# Side-chain swaps in a nanobody against a Streptomyces HNH protein

The target was an HNH endonuclease signature motif containing protein from Streptomyces, or possibly one domain of it.

Target sequence: MQTDAREKDMRRFWSKVMVDASGCLLWTAGQIGNGYGQFYFQGRSVLAHRFAFTVLVGAIPEGLQLDHLCRVRSCVNPNHLEPVTARENVLRGETTPAANLAKAACPAGHVYDATNTRIRANGSRECRTCDAAREQKRREEHNAQRRERWAANREAINARRRGRRAAQRDPR

Starting nanobody, numbered sequentially along the chain: QVQLVESGGGLVQPGRSLRLSCAASGYISSIYYAAWYRQAPGKQRELVASIVDDKTPAYADSVKGRFTISRDNGKNTVYLQMNSLKPEDTAVYYCNVEAYYYWGQGTQVTVSS

Co-folded model of the target and the binder:
């Protein structure tokens, strides 16, 4: 079955991961010279953190790199990875791990996981939960304005009806 | 496609125990990676416990010796045994199953006199 092949690859992937109290998922198999994990997949050597992000979050936008928010190059936890431009990745290398890990959730505290994250063309992340809440609030405000317009229009209609009744009482 | 349902939370007195469960349903054959996170109001979600394969679990310092993560792949269920509960453990607890890493709605744990 197709699921058997995928399951074998995922089992092999997870067999090379060790958990850490920091939340990092540490690669325990081969690494390339700069400390990134190496995973052999479908006849090719790929970067383990890119593999993890692709299968657990989604496609990495073309031309972007993954920034390790935790500053641990062997970490493959998608919640510790953010797609960024190469220029931005270089600039971010001076930021402390604690400040970067705070970015794993939106300001309201919603975690950027596959179901809650929309990746913009520039690589930035949007929180779907916050977007939905803002859209609901705008819709509620629009409906309230609509109710006010309906009430005003109804009163104008009623006033015209009262005026026509008064005119109908006049002798021809 | 995988749905997670956390249960087992509630209101308990300090020093008591709770066992949280996270049932995974949908197209899942095995749980390789599992974790429990918690989030108190106004705070960031923090890792509580995690486990991958049959390797040594990892725990936050604040819960070591009191909490135990486990999983039962026969039931596609992840557990968190929480002993010696403290008021500081009050939070919504979320499980995470990495194969599909969808977050459930969480289960409230309140530890109060």
């Amino acid at each position: 079955m197709q699921t058997d092949a995928r399951e074998k690859d995922m089992r092999r992937f997870w067999s090379k991961v060790m958990v850490d109290a920091s939340g990092c998922l540490l690669w325990t198999a081969g690494q390339i010279g700069n400390g990134y994990g190496q995973f052999y997949f479908q006849g090719r050597s790929v970067l383990a953190h890119r593999f993890a992000f692709t299968v657990l979050v989604g496609a990495i936008p073309e031309g972007l790199q993954l920034d390790h928010l935790c500053r641990v190059r062997s970490c493959v936890n998608p919640n510790h990875l953010e797609p960024v431009t190469a220029r931005e990745n270089v600039l971010r290398g001076e930021t402390t791990p604690a400040a970067n890990l705070a970015k794993a959730a939106c300001p309201a505290g919603h975690v950027y996981d596959a179901t809650n994250t929309r990746i913009r063309a520039n690589g930035s992340r949007e929180c779907r939960t916050c977007d939905a809440a803002r859209e609901q609030k705008r819709r509620e405000e629009h409906n309230a304005q609509r109710r006010e317009r309906w009430a005003a229009n109804r009163e104008a209609i009623n006033a015209r009806r009262r005026g026509r009744r008064a005119a109908q009482r006049d002798p021809r | 496609q995988v749905q997670l349902v956390e249960s087992g939370g509630g209101l308990v007195q300090p020093g008591r125990s709770l066992r949280l469960s996270c049932a995974a349903s949908g197209y899942i054959s095995s749980i390789y990676y599992a974790a429990w996170y918690r989030q108190a109001p106004g705070k960031q979600r923090e890792l509580v416990a995690s486990i991958v394969d049959d390797k040594t679990p990892a725990y936050a310092d604040s819960v070591k010796g009191r909490f135990t993560i486990s999983r039962d792949n026969g039931k596609n269920t992840v557990y968190l045994q929480m002993n010696s509960l403290k008021p500081e453990d009050t939070a919504v607890y979320y499980c995470n199953v990495e194969a599909y890493y969808y977050w459930g709605q969480g289960t409230q744990v309140t530890v109060s006199s």

All structures and outcomes here are a model's predictions, plausible but unverified by experiment.

1. Ala58Asn, in CDR2, ranked far worse than the starting design, which remained the current lead. The alanine had rested against target Val19 and Asp20, whereas the asparagine made a hydrogen bond to the Val19 backbone. A new hydrogen bond need not repay the cost of stripping water from an amide, and this spot probably suited a small nonpolar group better.

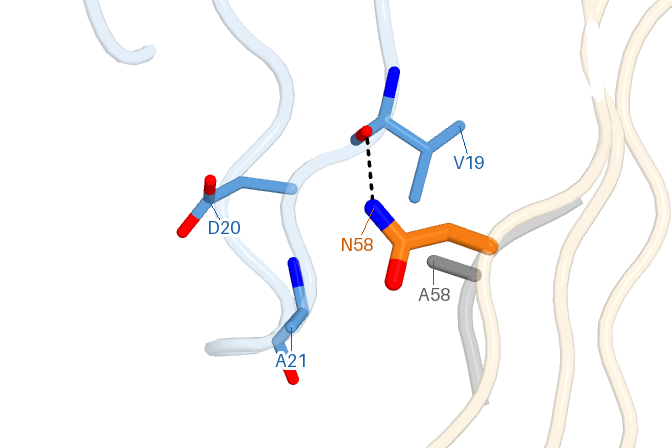
Ala58Asn beside target Val19, Asp20 and Ala21, with the old side chain gray, the new one orange and target residues blue. Dashes in these pictures mark polar contacts in a single prediction; some don't hold up in repeat predictions, and the text doesn't count them.

2. Tyr101Trp, in CDR3, was predicted to be severely damaging. The tyrosine had lain against target Leu56, Val57 and Ala114; the tryptophan met Asn79 instead, and the nanobody shifted. The larger, rigid ring may have been unable to settle where the tyrosine had been.

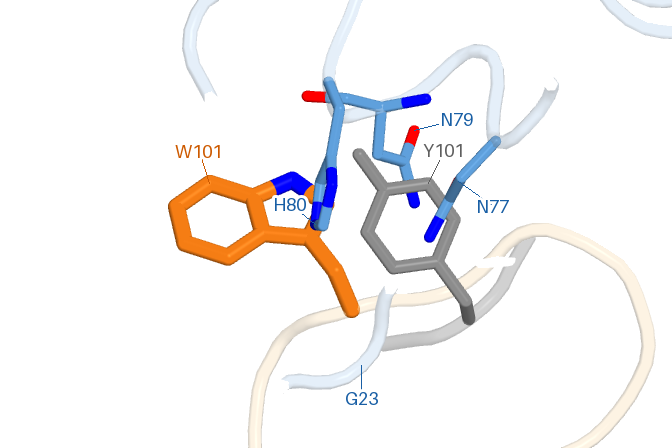
Tyr101Trp near target Gly23, Asn77, Asn79 and His80, with the old binder laid onto the new pose.

3. With Tyr102His, also in CDR3, the modelled interaction became much weaker. The tyrosine had only grazed target Thr115, yet with histidine the model could not place the nanobody reliably. So slight a contact did not explain the loss.

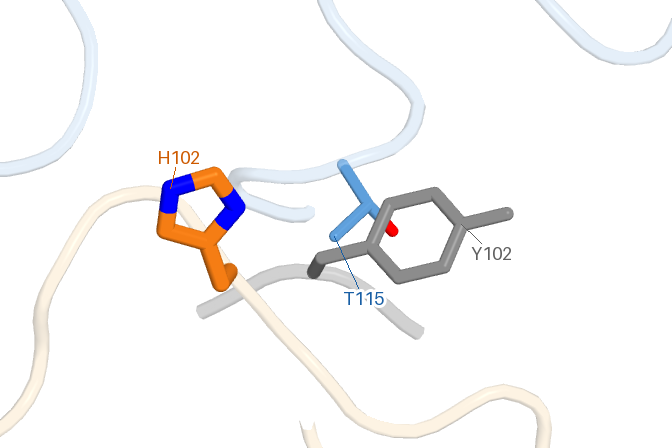
Tyr102His with target Thr115.

4. Ala99Tyr ranked far below the current lead. This CDR3 alanine had made only glancing contact with target Leu56, and the tyrosine candidate had no dependable binding position. A light contact does not guarantee spare room, and the ring may have been too bulky.

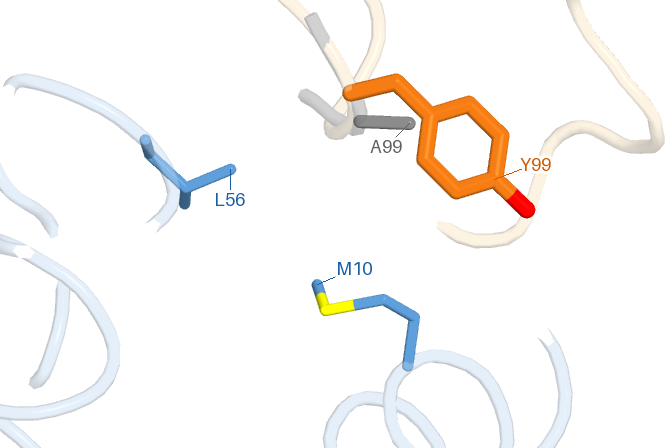
Ala99Tyr near target Met10 and Leu56, with the variant laid onto the earlier design's pose.

5. For Asp53Arg, in CDR2, the prediction was heavy damage. The aspartate had brushed target Trp14 and Ser15, while the arginine brought a positive charge close to target Arg11. The nanobody moved, and its Lys55 lost a hydrogen bond to the backbone of target Val17. Charge repulsion was a plausible cause.

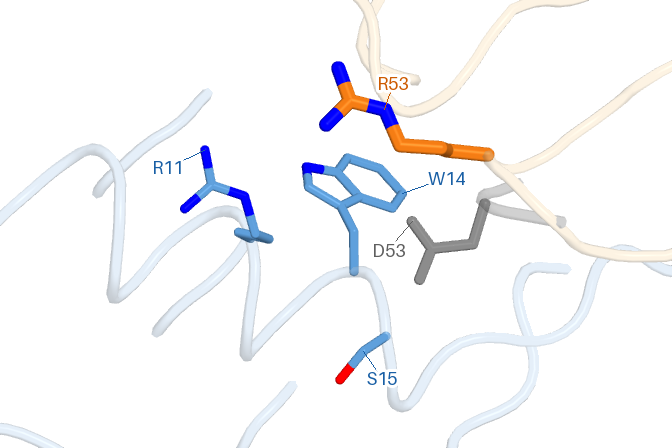
Asp53Arg with target Arg11, Trp14 and Ser15.

6. Pro57His made the modelled interaction much weaker. The proline, at the end of CDR2, had scarcely reached target Val19, and with histidine the nanobody's placement became uncertain. Proline restricts the backbone, so it may have helped position its neighbours, binder Lys55 and Ala58.

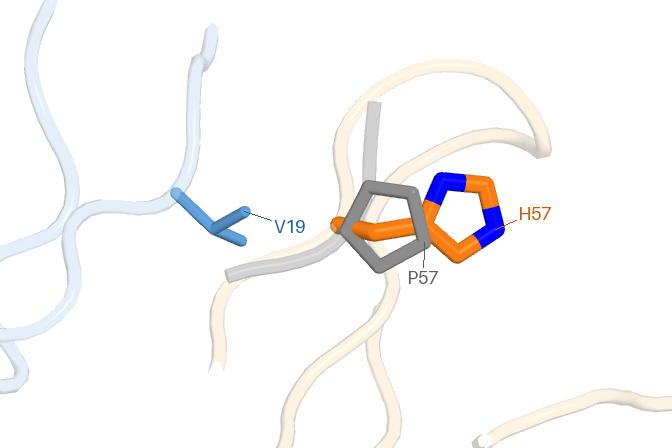
Pro57His near target Val19, with the variant laid onto the earlier design's pose.

7. Tyr101Arg ranked better and became the current lead. The arginine kept the tyrosine's contact with target Leu56 but gave up Val57 and Ala114, while binder Tyr100 gained contacts with target Val57, Pro78 and Asn79. The gain came despite a like charge nearby, target Arg6. A slender, flexible side chain may have let the loop settle in a way that neither tyrosine nor tryptophan allowed.

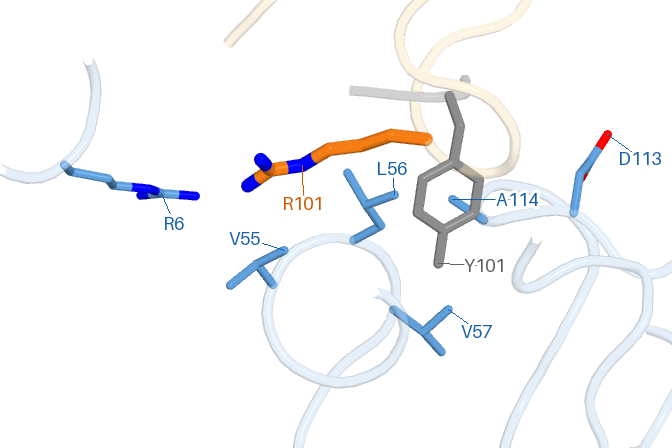
Tyr101Arg with target Arg6, Val55, Leu56, Val57, Asp113 and Ala114.

8. Tyr33Asn, in CDR1, was predicted to be highly damaging. The tyrosine had nestled against target Trp14, Val19 and Leu25, and without it the model found no convincing arrangement of the complex. A short, polar amide was probably a poor cover for that hydrophobic patch.

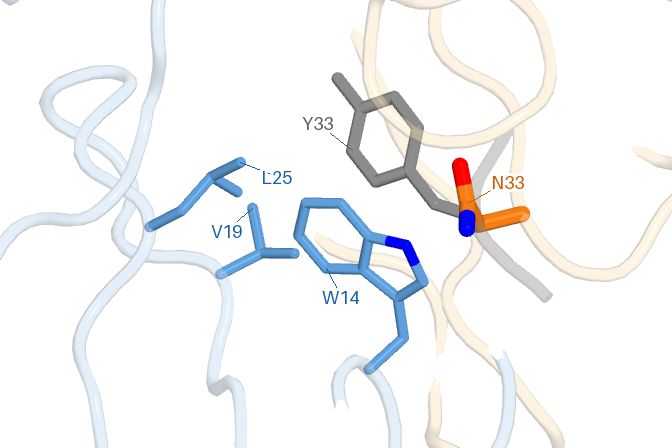
Tyr33Asn with target Trp14, Val19 and Leu25.

9. Glu98Asn strengthened the modelled interaction and joined Tyr101Arg in the current lead. Both side chains at this CDR3 position merely skimmed target Trp14 and Leu56, but the nanobody repositioned. Binder Tyr32 gained target Met10 and lost its hydrogen bond to Glu7, binder Ala99 reached target Pro78, and binder Tyr100 traded target Val57 and Pro78 for Leu56. The benefit seemed indirect, perhaps because a shorter, neutral residue was easier to accommodate beside nonpolar groups.

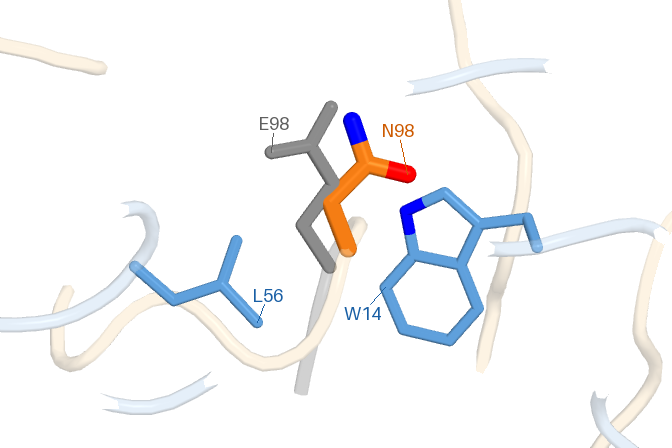
Glu98Asn with target Trp14 and Leu56.

10. Tyr33Lys ranked far worse than the current lead. The lysine still reached target Trp14 and Leu25, but it lost Val19 and the pose changed. Taken with the asparagine candidate, this suggested that the patch needed a broad, largely nonpolar face, which a thin chain with a charged tip could not supply.

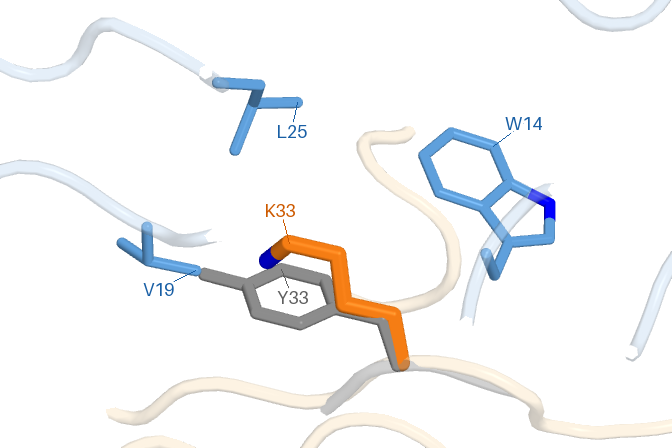
Tyr33Lys with target Trp14, Val19 and Leu25, with the old binder laid onto the new pose.

11. With Asn98Tyr, the modelled interaction got weaker. The ring engaged target Trp14 and Leu56 no more closely than the asparagine had. As the nanobody shifted, its Tyr32 recovered the hydrogen bond to target Glu7, but its Ala99 left target Pro78. Since asparagine outranked both glutamate and tyrosine, compactness may have been what counted here.

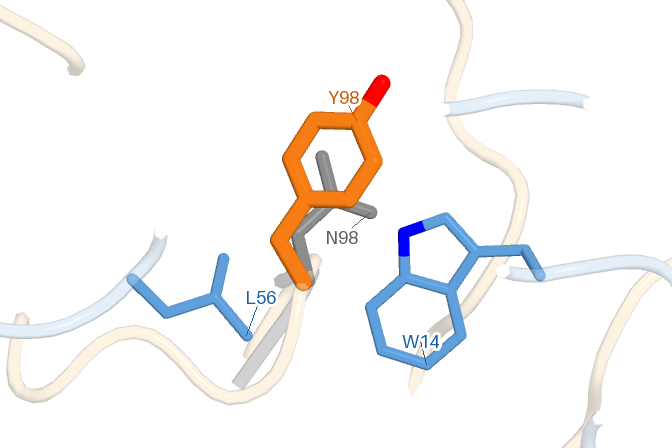
Asn98Tyr with target Trp14 and Leu56.

12. Tyr100Ile, in CDR3, was predicted to be tolerated, ranking about level with the current lead, which was kept. The tyrosine had leaned on target Leu56, whereas the isoleucine only brushed Asn79. The pose adjusted and binder Tyr32 again hydrogen-bonded to target Glu7. Either the ring contributed little or the rearrangement compensated for its loss.

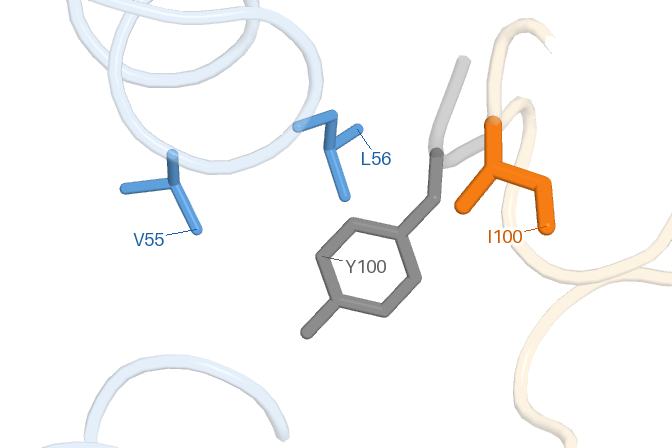
Tyr100Ile with target Val55 and Leu56.

13. Ala99Phe fell far down the ranking. In place of the alanine's contact with target Pro78, the phenylalanine pressed against Trp14, Leu25 and Leu56. That looked like a good hydrophobic match, but the nanobody moved, pulling its Tyr100 off target Leu56 and its Arg101 off target Val57. As with tyrosine at this position, bulk was the likely problem, here apparently displacing the rest of the loop.

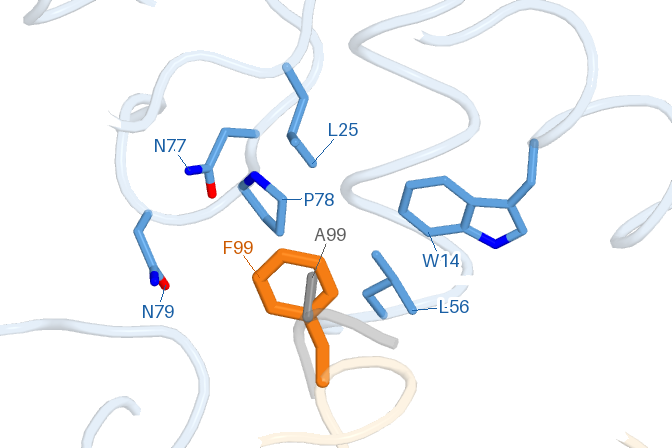
Ala99Phe with target Trp14, Leu25, Leu56, Asn77, Pro78 and Asn79.

14. Tyr32Phe, in CDR1, left the modelled interaction essentially unchanged and was not carried forward. Both rings lay against target Met10, Arg11 and Trp14. The hydroxyl, no longer bonded to target Glu7 in the current lead, appeared dispensable.

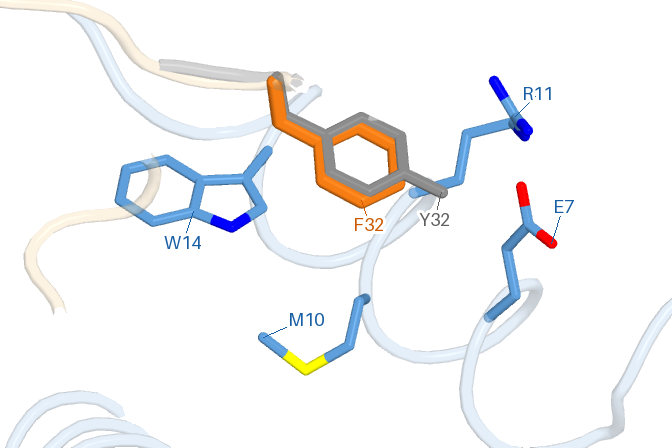
Tyr32Phe with target Glu7, Met10, Arg11 and Trp14, with the old binder laid onto the new pose.

15. Tyr102Phe ranked about the same as the current lead, which stayed in place. The pose shifted, but neither residue made a consistent contact with the target. The contrast with histidine hinted that a hydrophobic ring supported the nanobody's own structure, although that swap had been made in an earlier design.

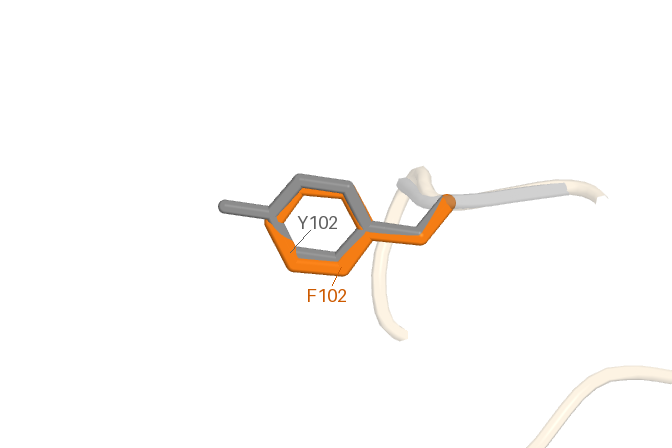
Tyr102Phe, with the old binder laid onto the new pose and no target residue close enough to draw.

The best design overall carried Glu98Asn + Tyr101Arg. It ranked far better than the start, and its interface was predicted with confidence.

Final sequence: QVQLVESGGGLVQPGRSLRLSCAASGYISSIYYAAWYRQAPGKQRELVASIVDDKTPAYADSVKGRFTISRDNGKNTVYLQMNSLKPEDTAVYYCNVNAYRYWGQGTQVTVSS

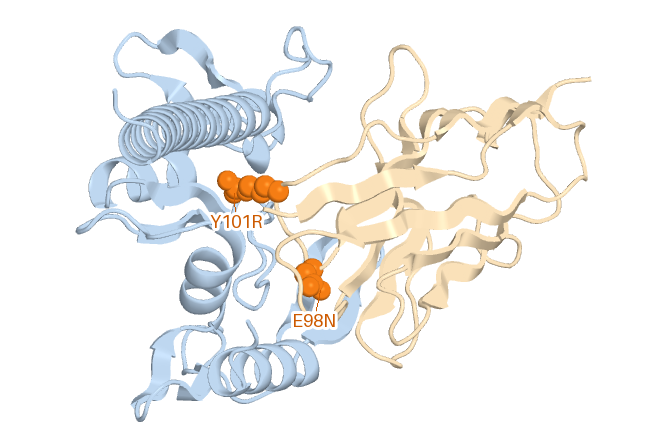
The final complex, with the target pale blue, the binder pale orange and the side chains that differ from the start as orange spheres.

Taken together, the predictions favored aromatic cover from CDR1 around the target's Trp14. Binder position 33 did best with tyrosine spanning target Trp14, Val19 and Leu25, while position 32 accepted tyrosine or phenylalanine against target Met10, Arg11 and Trp14. In CDR2, binder Ser50, Val52 and Ala58 gathered around target Val19, and binder Lys55 hydrogen-bonded to the backbone of target Ser15 and Val17. Of those binder residues only Ala58 was varied, and the small nonpolar side chain was preferred.

In CDR3, the predictions favored a compact, neutral asparagine at 98, alanine at 99 against target Pro78, and arginine at 101. In the final model that arginine lay against target Val57 and hydrogen-bonded to Asn79 and the Pro78 backbone. Position 100 accepted tyrosine or isoleucine, and position 102 tyrosine or phenylalanine.

The swaps to avoid, by these predictions, were asparagine or lysine at binder position 33, arginine at 53 near target Arg11, histidine at 57 or 102, asparagine at 58, and added bulk in CDR3: tyrosine at 98, an aromatic ring at 99 or tryptophan at 101.